The target is a GNAT family N-acetyltransferase from Lacticaseibacillus.

Target sequence: MLTFKPVSAMSDRKAALALYQAAPDYFRLTHQPAPTRATVTSDRLAKPQDAPAEAKHYGLLLENAVPVGVLDLLVGYPDAGTVYIGLLLFAEPNQHRGLGRQAVAQLAERFKDYQRLRVAVVDDNKPAAAFWQAQGFVPVSATTTDLGDLNVVAVTIMDKPLAAK

Starting minibinder sequence: MFFYKSLATIIKNEKNKETYAFFLAKLESDYKAIIYNEDKDDDDYIVFPITKKQYKILKEYVKKNIDDYEKIIPILLKKQ

Folding the sequences together gives this model.
């Protein structure tokens, strides 16, 4: 069972940075520079202008009180039926242990009254696309995004339908 | 419309040794710069509304990894 701890204190921000630094392939495949403390802070504070502050949830994922990953959500965005997963990242030593599958299952149960989970996957990040497909996400559109303000990158929007009540 | 963030960088105030996260944001014609004091344990940050011209200058500073508080802050405080 993974638990969620919001990031705020300096110790939380340092733990998130250590997890980012332990996942270098994600940054390479998404065309981002090596992460810094500012990367964590910008991820924590950034949200769409039209999303209310309470929609944003940025925190550590804990396994038995040990930080193993980072989760970034927008609940009810871009519409009321959608939970948008902006980031689900595990340190590379923690990958391939079923933690990603467990996290998605926990999110699906927690947000079962929503219509869908949504991700935007950078097209060059093929391992992430395969992971999301294995969790029941299906492509719904193609677009671009300005990741890191260096280059516009191609992304695929993928949705996982949630069980209707 | 989505609110896109730029690359984030660290800027340093050499006088007081404080360290800040600095990043830019835009949505259509609405441009902002955000500064957060990394040496604090709170959620407080400062938002500077900025012009498109200021955004372009600061974006180049972030790309060049210019971390000097005394170069960045005067740009944020200029009117226009």
């Amino acid at each position: 069972m993974l638990t969620f701890k919001p990031v705020s204190a300096m110790s939380d921000r340092k733990a998130a940075l250590a997890l980012y630094q332990a996942a270098p392939d994600y940054f390479r495949l998404t065309h981002q520079p090596a992460p810094t403390r500012a990367t964590v802070t910008s991820d924590r504070l950034a949200k769409p202008q039209d999303a209310p502050a309470e929609a944003k949830h940025y925190g550590l994922l804990l396994e038995n009180a040990v930080p193993v990953g980072v989760l970034d959500l927008l609940v009810g965005y871009p519409d009321a039926g959608t939970v948008y997963i902006g980031l689900l990242l595990f340190a590379e030593p923690n990958q391939h242990r079923g933690l990603g599958r467990q996290a998605v299952a926990q999110l699906a149960e927690r947000f079962k009254d929503y219509q869908r989970l949504r991700v935007a996957v950078v097209d060059d990040n093929k391992p992430a696309a395969a992971f999301w497909q294995a969790q029941g996400f299906v492509p719904v559109s193609a677009t671009t995004t300005d990741l890191g303000d260096l280059n516009v990158v191609a992304v695929t929007i993928m949705d996982k339908p949630l069980a209707a009540k | 419309m989505f609110f896109y963030k730029s690359l984030a960088t660290i800027i340093k105030n050499e006088k007081n040794k404080e360290t800040y996260a600095f990043f830019l944001a835009k949505l259509e014609s609405d441009y902002k710069a955000i500064i957060y004091n990394e040496d604090k344990d709170d959620d407080d940050y400062i938002v500077f509304p900025i012009t498109k011209k200021q955004y372009k200058i600061l974006k180049e500073y972030v790309k060049k990894n210019i971390d000097d508080y005394e170069k960045i802050i005067p740009i944020l405080l200029k009117k226009q």

Every structure here, and every gain, loss or tie in binding, is computed rather than measured.

## Mutant 1

Q: Would F23V/L27V be considered an affinity-maturing change?

A: No, it erodes predicted affinity, and the starting design remains the incumbent. On the binder's second strand, Phe23 rests against target Ser42 and Leu45, and Leu27 against target Gln49. The shorter valines may not reach these partners, but the mutant cannot be placed reliably enough to tell.

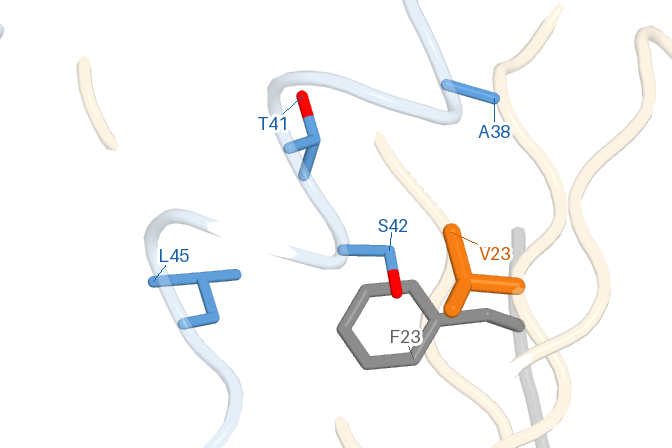
F23V near target Ala38, Thr41, Ser42 and Leu45, with the old side chain gray, the new one orange and target residues blue. These views use one predicted model apiece and draw its polar contacts as dashes; the discussion ignores those that don't recur across predictions.

## Mutant 2

Q: Does F3L/L7I/Y36W/D41A give better affinity than the incumbent has?

A: No, predicted affinity is poorer, so the incumbent stays. Its Leu7 touches target Pro33 and Gly148, its Tyr36 and Asp41 hydrogen-bond to target Arg13 and the Met10 backbone respectively, and its Phe3 has no steady partner. Alanine cannot supply aspartate's hydrogen bond, but with no dependable model of the mutant complex, the cause is uncertain.

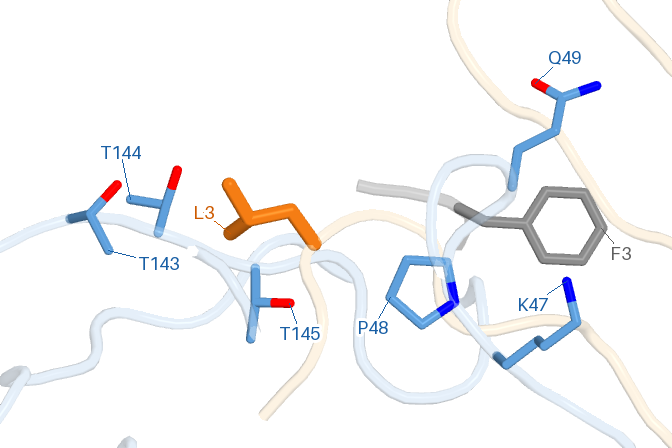
F3L, with the mutant laid onto the earlier pose, near target Lys47 to Gln49 and Thr143 to Thr145.

## Mutant 3

Q: Should L7Q/I10E be avoided?

A: No, it boosts predicted binding and becomes the incumbent. Binder loop residue 7 trades target Pro33 for Gln32 and Leu147, keeping Gly148. On the first strand, Ile10 lies against target Ala38, whereas Glu10 meets target Thr36 and forms a salt bridge with Arg37. Polar side chains plausibly suit these partly polar patches, though neither replacement is tested alone.

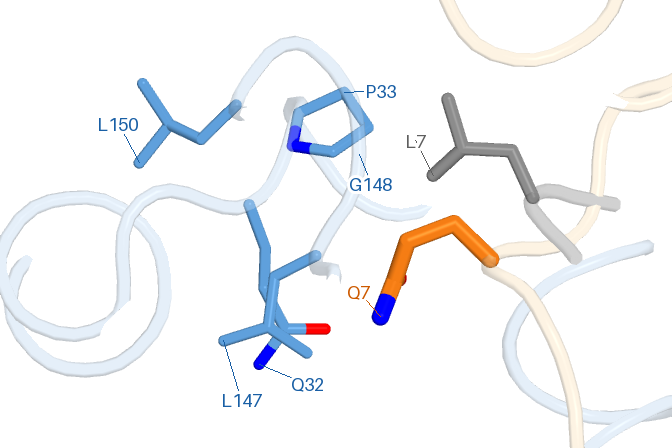
L7Q beside target Gln32, Pro33, Leu147 and Gly148.

## Mutant 4

Q: Does A25I/K63R undermine what the incumbent already does well?

A: No, it is predicted to build on it, and both replacements are kept. On the binder's second strand, Ala25 has no steady contact, while the larger Ile25 grazes target Lys47 and Gln49. In the first helix, Lys63's salt bridge to target Asp146 gives way to Arg63 lying against target Gly148. The benefit may be indirect, since binder Phe2 and Tyr4 also gain contacts.

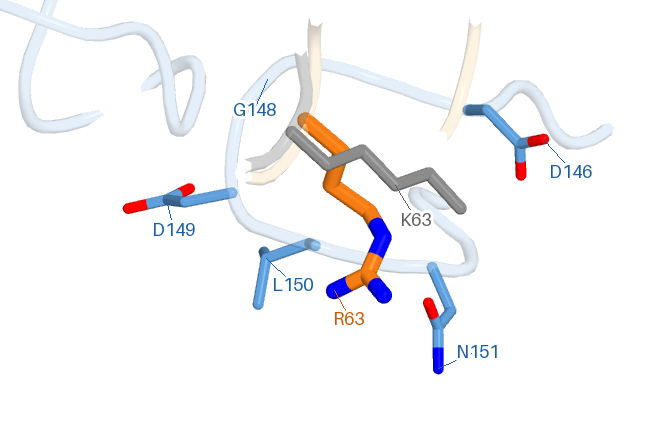
K63R near target Asp146, Gly148 and Asp149.

## Mutant 5

Q: Briefly: F3Y/P49K and binding?

A: Essentially no predicted effect, so neither is adopted. Binder loop residue Phe3 nestles among target Ala120, Thr143, Thr145, Val155 and Ile157; the more polar Tyr3 meets target Tyr84 instead. Binder position 49, on the fourth strand, has no steady contact either way.

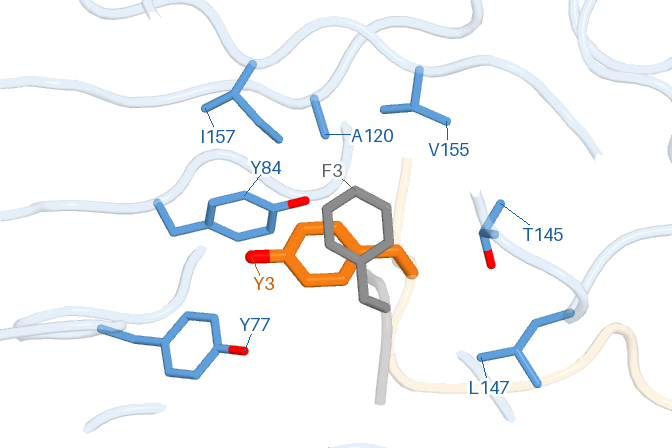
F3Y with target Tyr84, Ala120, Thr145, Val155 and Ile157.

## Mutant 6

Q: Would A21F/D39E count as affinity maturation?

A: No, it severely erodes predicted affinity and is discarded. Ala21, on the binder's second strand, fits against target Ala38 and Thr41; Phe21 keeps only Ala38. Binder loop residue 39 loses its salt bridge to target Arg37 despite keeping its charge, and the whole binder shifts. Crowding by the ring, the lost bridge, or both could be responsible.

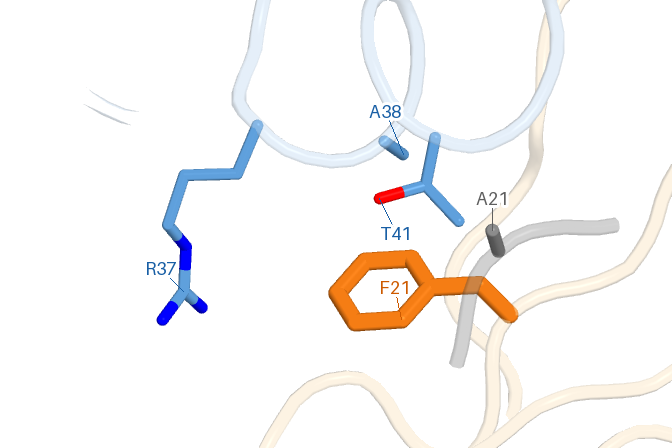
A21F beside target Arg37, Ala38 and Thr41.

## Mutant 7

Q: Does F23W/K40F give this binder better affinity than the incumbent has?

A: No, predicted affinity is far poorer, and the incumbent stands. Binder Phe23 sits on target Ser42 and Ala46, while Trp23 covers Thr41, Ser42 and Leu45. Binder loop residue 40 only brushes target Arg13 either way, and loses a faint touch on Met10. The bulkier indole may disturb the fit, as binder Met1 and Phe2 also lose contacts, but removing lysine's charge could matter too.

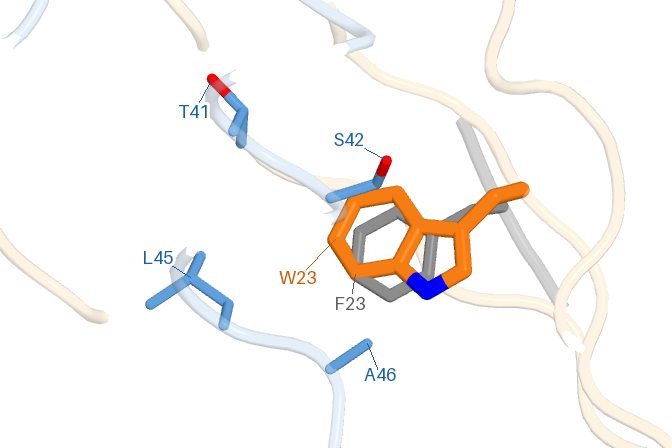
F23W against target Thr41, Ser42, Leu45 and Ala46.

## Mutant 8

Q: Should F3Y/A8P be avoided?

A: No, it boosts computed binding, and both are carried forward. Binder Tyr3 leaves Phe3's patch for target Lys47 and Pro48, hydrogen-bonding to the Lys47 backbone. Binder Pro8 keeps alanine's contact with target Ala38 and adds Ser42. Since F3Y is neutral alongside P49K, proline may contribute, perhaps by stiffening the loop, although it is never tested alone.

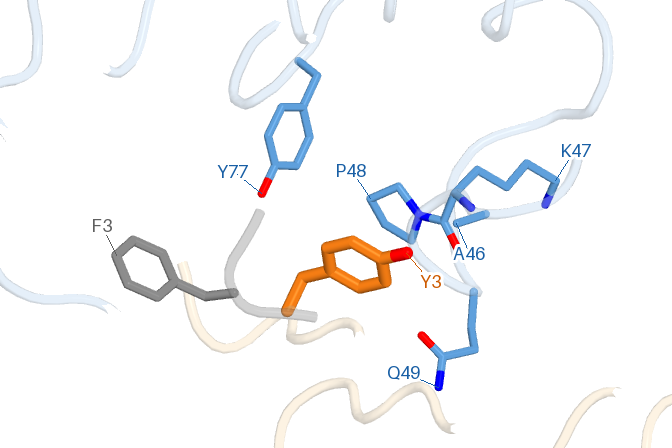
F3Y, with the old binder laid onto the new pose, near target Ala46, Lys47, Pro48 and Tyr77.

## Mutant 9

Q: Does A21S/L27Q undermine the incumbent's strengths?

A: No, it is predicted to keep pace, and the incumbent is unchanged. Binder Ser21 retains alanine's contacts with target Ala38 and Thr41, consistent with a site suited to small residues. Binder Leu27 lies against target Gln49 and Asp50, whereas Gln27 meets Pro48 and hydrogen-bonds to the Gln49 backbone, apparently an even trade.

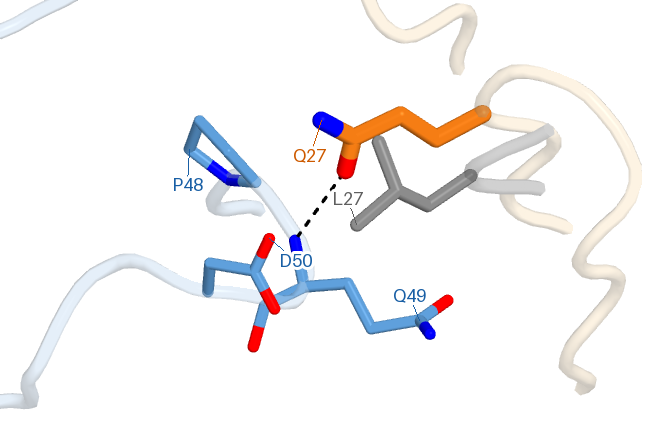
L27Q beside target Pro48, Gln49 and Asp50.

## Mutant 10

Q: Briefly: L27Q/P49K/K71L/P74D and binding?

A: It improves predicted binding, and all four join the incumbent. Binder Gln27 repeats the exchange seen in mutant 9, while position 49 and second-helix positions 71 and 74 have no steady target contact before or after. Elsewhere, binder Tyr3, Ile25 and Tyr36 gain target Tyr77, Ala46 and Arg44, respectively. L27Q and P49K each appear in an earlier neutral mutant, so the replaced residues' contacts do not explain the gain.

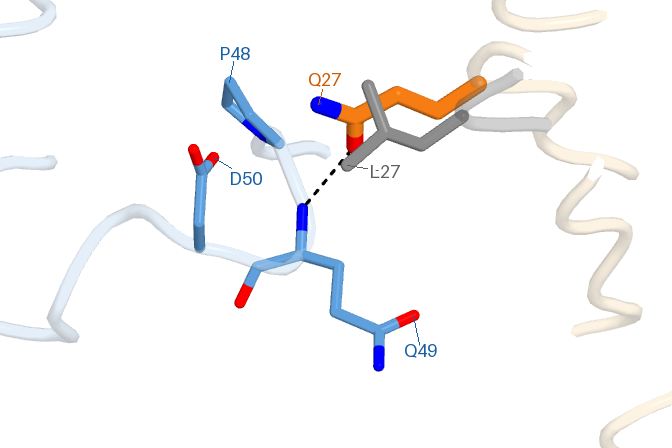
L27Q with target Pro48, Gln49 and Asp50.

## Mutant 11

Q: Would Y3F/I25Q be considered affinity-maturing?

A: No, modelled affinity stays flat, and neither is kept. Either ring at binder position 3 contacts target Ala46, Lys47, Pro48, Leu74 and Tyr77, so the hydroxyl seems dispensable. Binder Gln25 keeps isoleucine's contact with target Ala46. New hydrogen bonds, from Gln25 to the target Lys47 backbone and from Phe3's backbone to target Tyr77, bring no evident benefit.

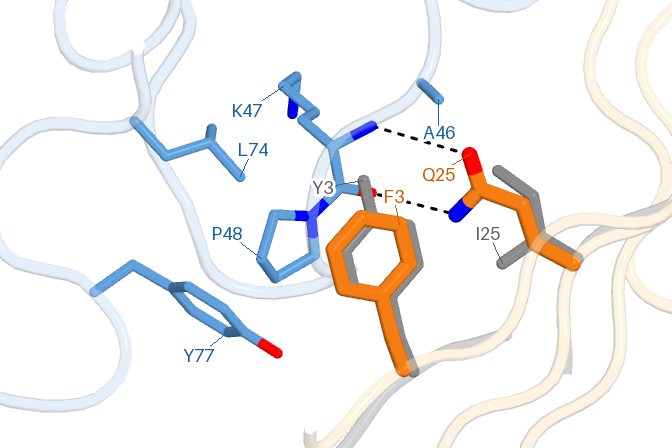
Y3F/I25Q among target Ala46, Lys47, Pro48, Leu74 and Tyr77.

## Mutant 12

Q: Does K32R/Y36A give better affinity than the incumbent has?

A: Yes, predicted affinity is better, and both third-strand replacements are adopted. Binder Arg32 touches target Gln49 just as lysine does. Binder Tyr36 hydrogen-bonds to target Arg13 and Arg44 and presses against Arg13, Thr41 and Leu45; Ala36 merely skims the last two. Binder Asp41 gains a backbone hydrogen bond to target Arg13, so removing the ring may let the neighboring loop settle, though the contacts alone hardly explain the result.

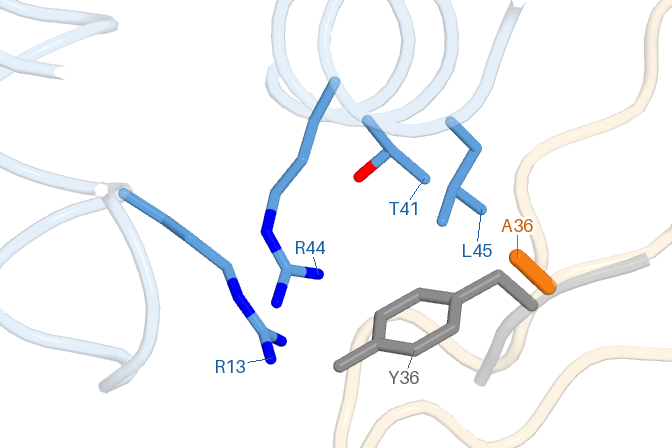
Y36A near target Arg13, Thr41, Arg44 and Leu45.

## Mutant 13

Q: Should Y4F/D41E be avoided?

A: Not necessarily; it is predicted to be neutral, and the incumbent stays. Binder residue 4 rests on target Thr145 with or without its hydroxyl. Binder Glu41 preserves aspartate's links to target Met10 and Arg13 and adds contact with Ala9. Both loop positions seem to tolerate conservative replacements.

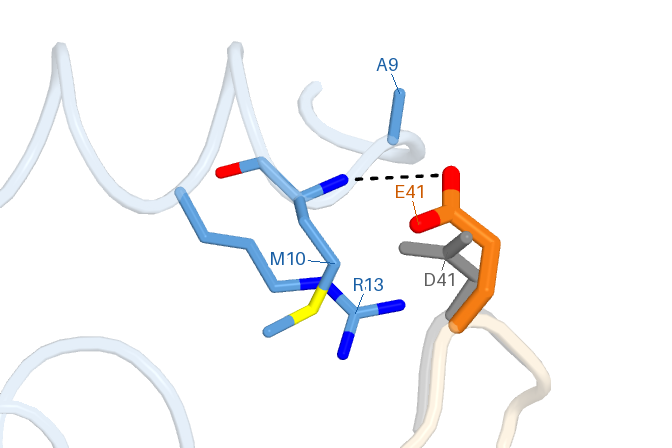
D41E beside target Ala9, Met10 and Arg13.

## Mutant 14

Q: Does D42E/D43E undermine what the incumbent does well?

A: No, computed binding keeps pace, without displacing the incumbent. Binder loop residue 42 gives up only a glancing contact with target Arg13, and residue 43 keeps its salt bridge to target Arg44. Charge probably matters more than length at position 43.

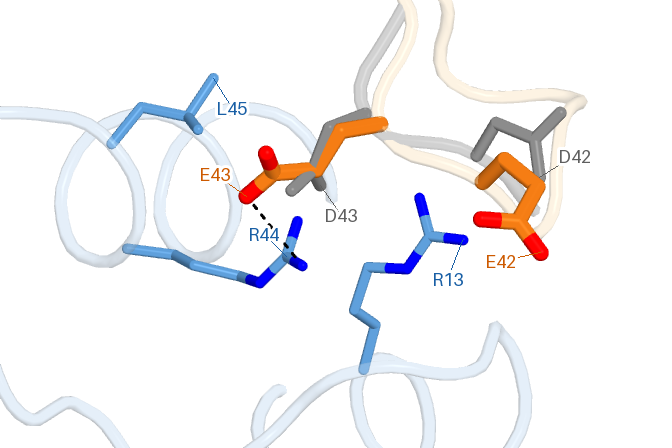
D42E/D43E near target Arg13, Arg44 and Leu45.

## Mutant 15

Q: Briefly: E38K/D42N and binding?

A: It impairs predicted binding and is dropped. Binder loop residue Glu38 hydrogen-bonds to target Thr41 and the Ala38 backbone, and through its own backbone to Arg37. Lys38 loses these bonds and simply leans on target Arg37, bringing like charges together. Binder residue 42 grazes target Arg13 either way, making the charge reversal the likelier cause.

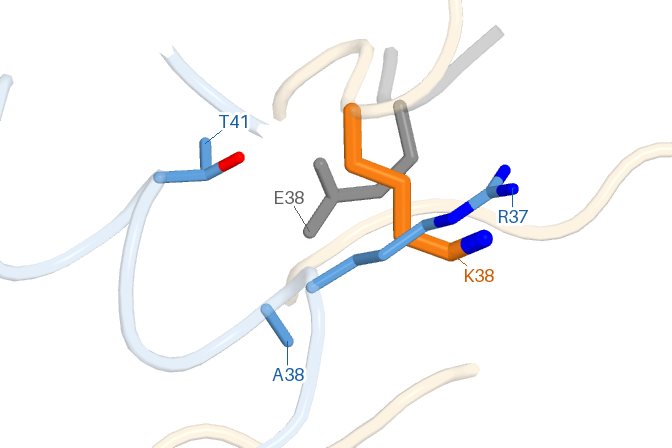
E38K beside target Arg37, Ala38 and Thr41.

## What this target wants

The best design is mutant 12, predicted to bind far better than the start, with a confidently modelled interface. It carries F3Y/L7Q/A8P/I10E/A25I/L27Q/K32R/Y36A/P49K/K63R/K71L/P74D.

Final sequence: MFYYKSQPTEIKNEKNKETYAFFLIKQESDYRAIIANEDKDDDDYIVFKITKKQYKILKEYVRKNIDDYELIIDILLKKQ

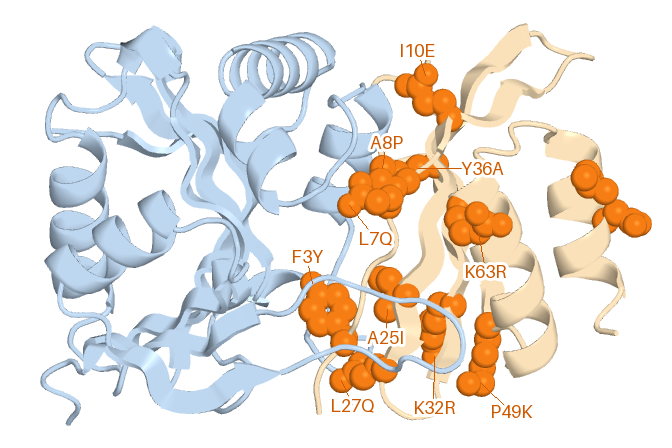
The final complex, with the target pale blue, the binder pale orange and side chains that differ from the start as orange spheres.

The predictions favor a binder that surrounds the target helix from Arg37 to Leu45 with complementary polar groups. Binder Glu10 and Glu38 hydrogen-bond near its start, while Asp39, Lys5 and Asp43 pair with target Arg37, Asp43 and Arg44, respectively. Either acidic residue serves at binder positions 41 and 43.

For packing along that helix, the favored binder has proline at 8, a small residue at 21, phenylalanine at 23 and tyrosine at 45; position 36 needs no ring. Further out, it offers an aromatic residue at 3 for target Pro48, Leu74 and Tyr77, and glutamines at 7 and 27 for target Gln32 and the Gln49 backbone.

Because replacements come in groups, individual blame is inferred, but the predictions argue against bulk at binder position 21, shrinking 23 and 27 together, enlarging 23, lengthening Asp39, and placing a positive charge at 38.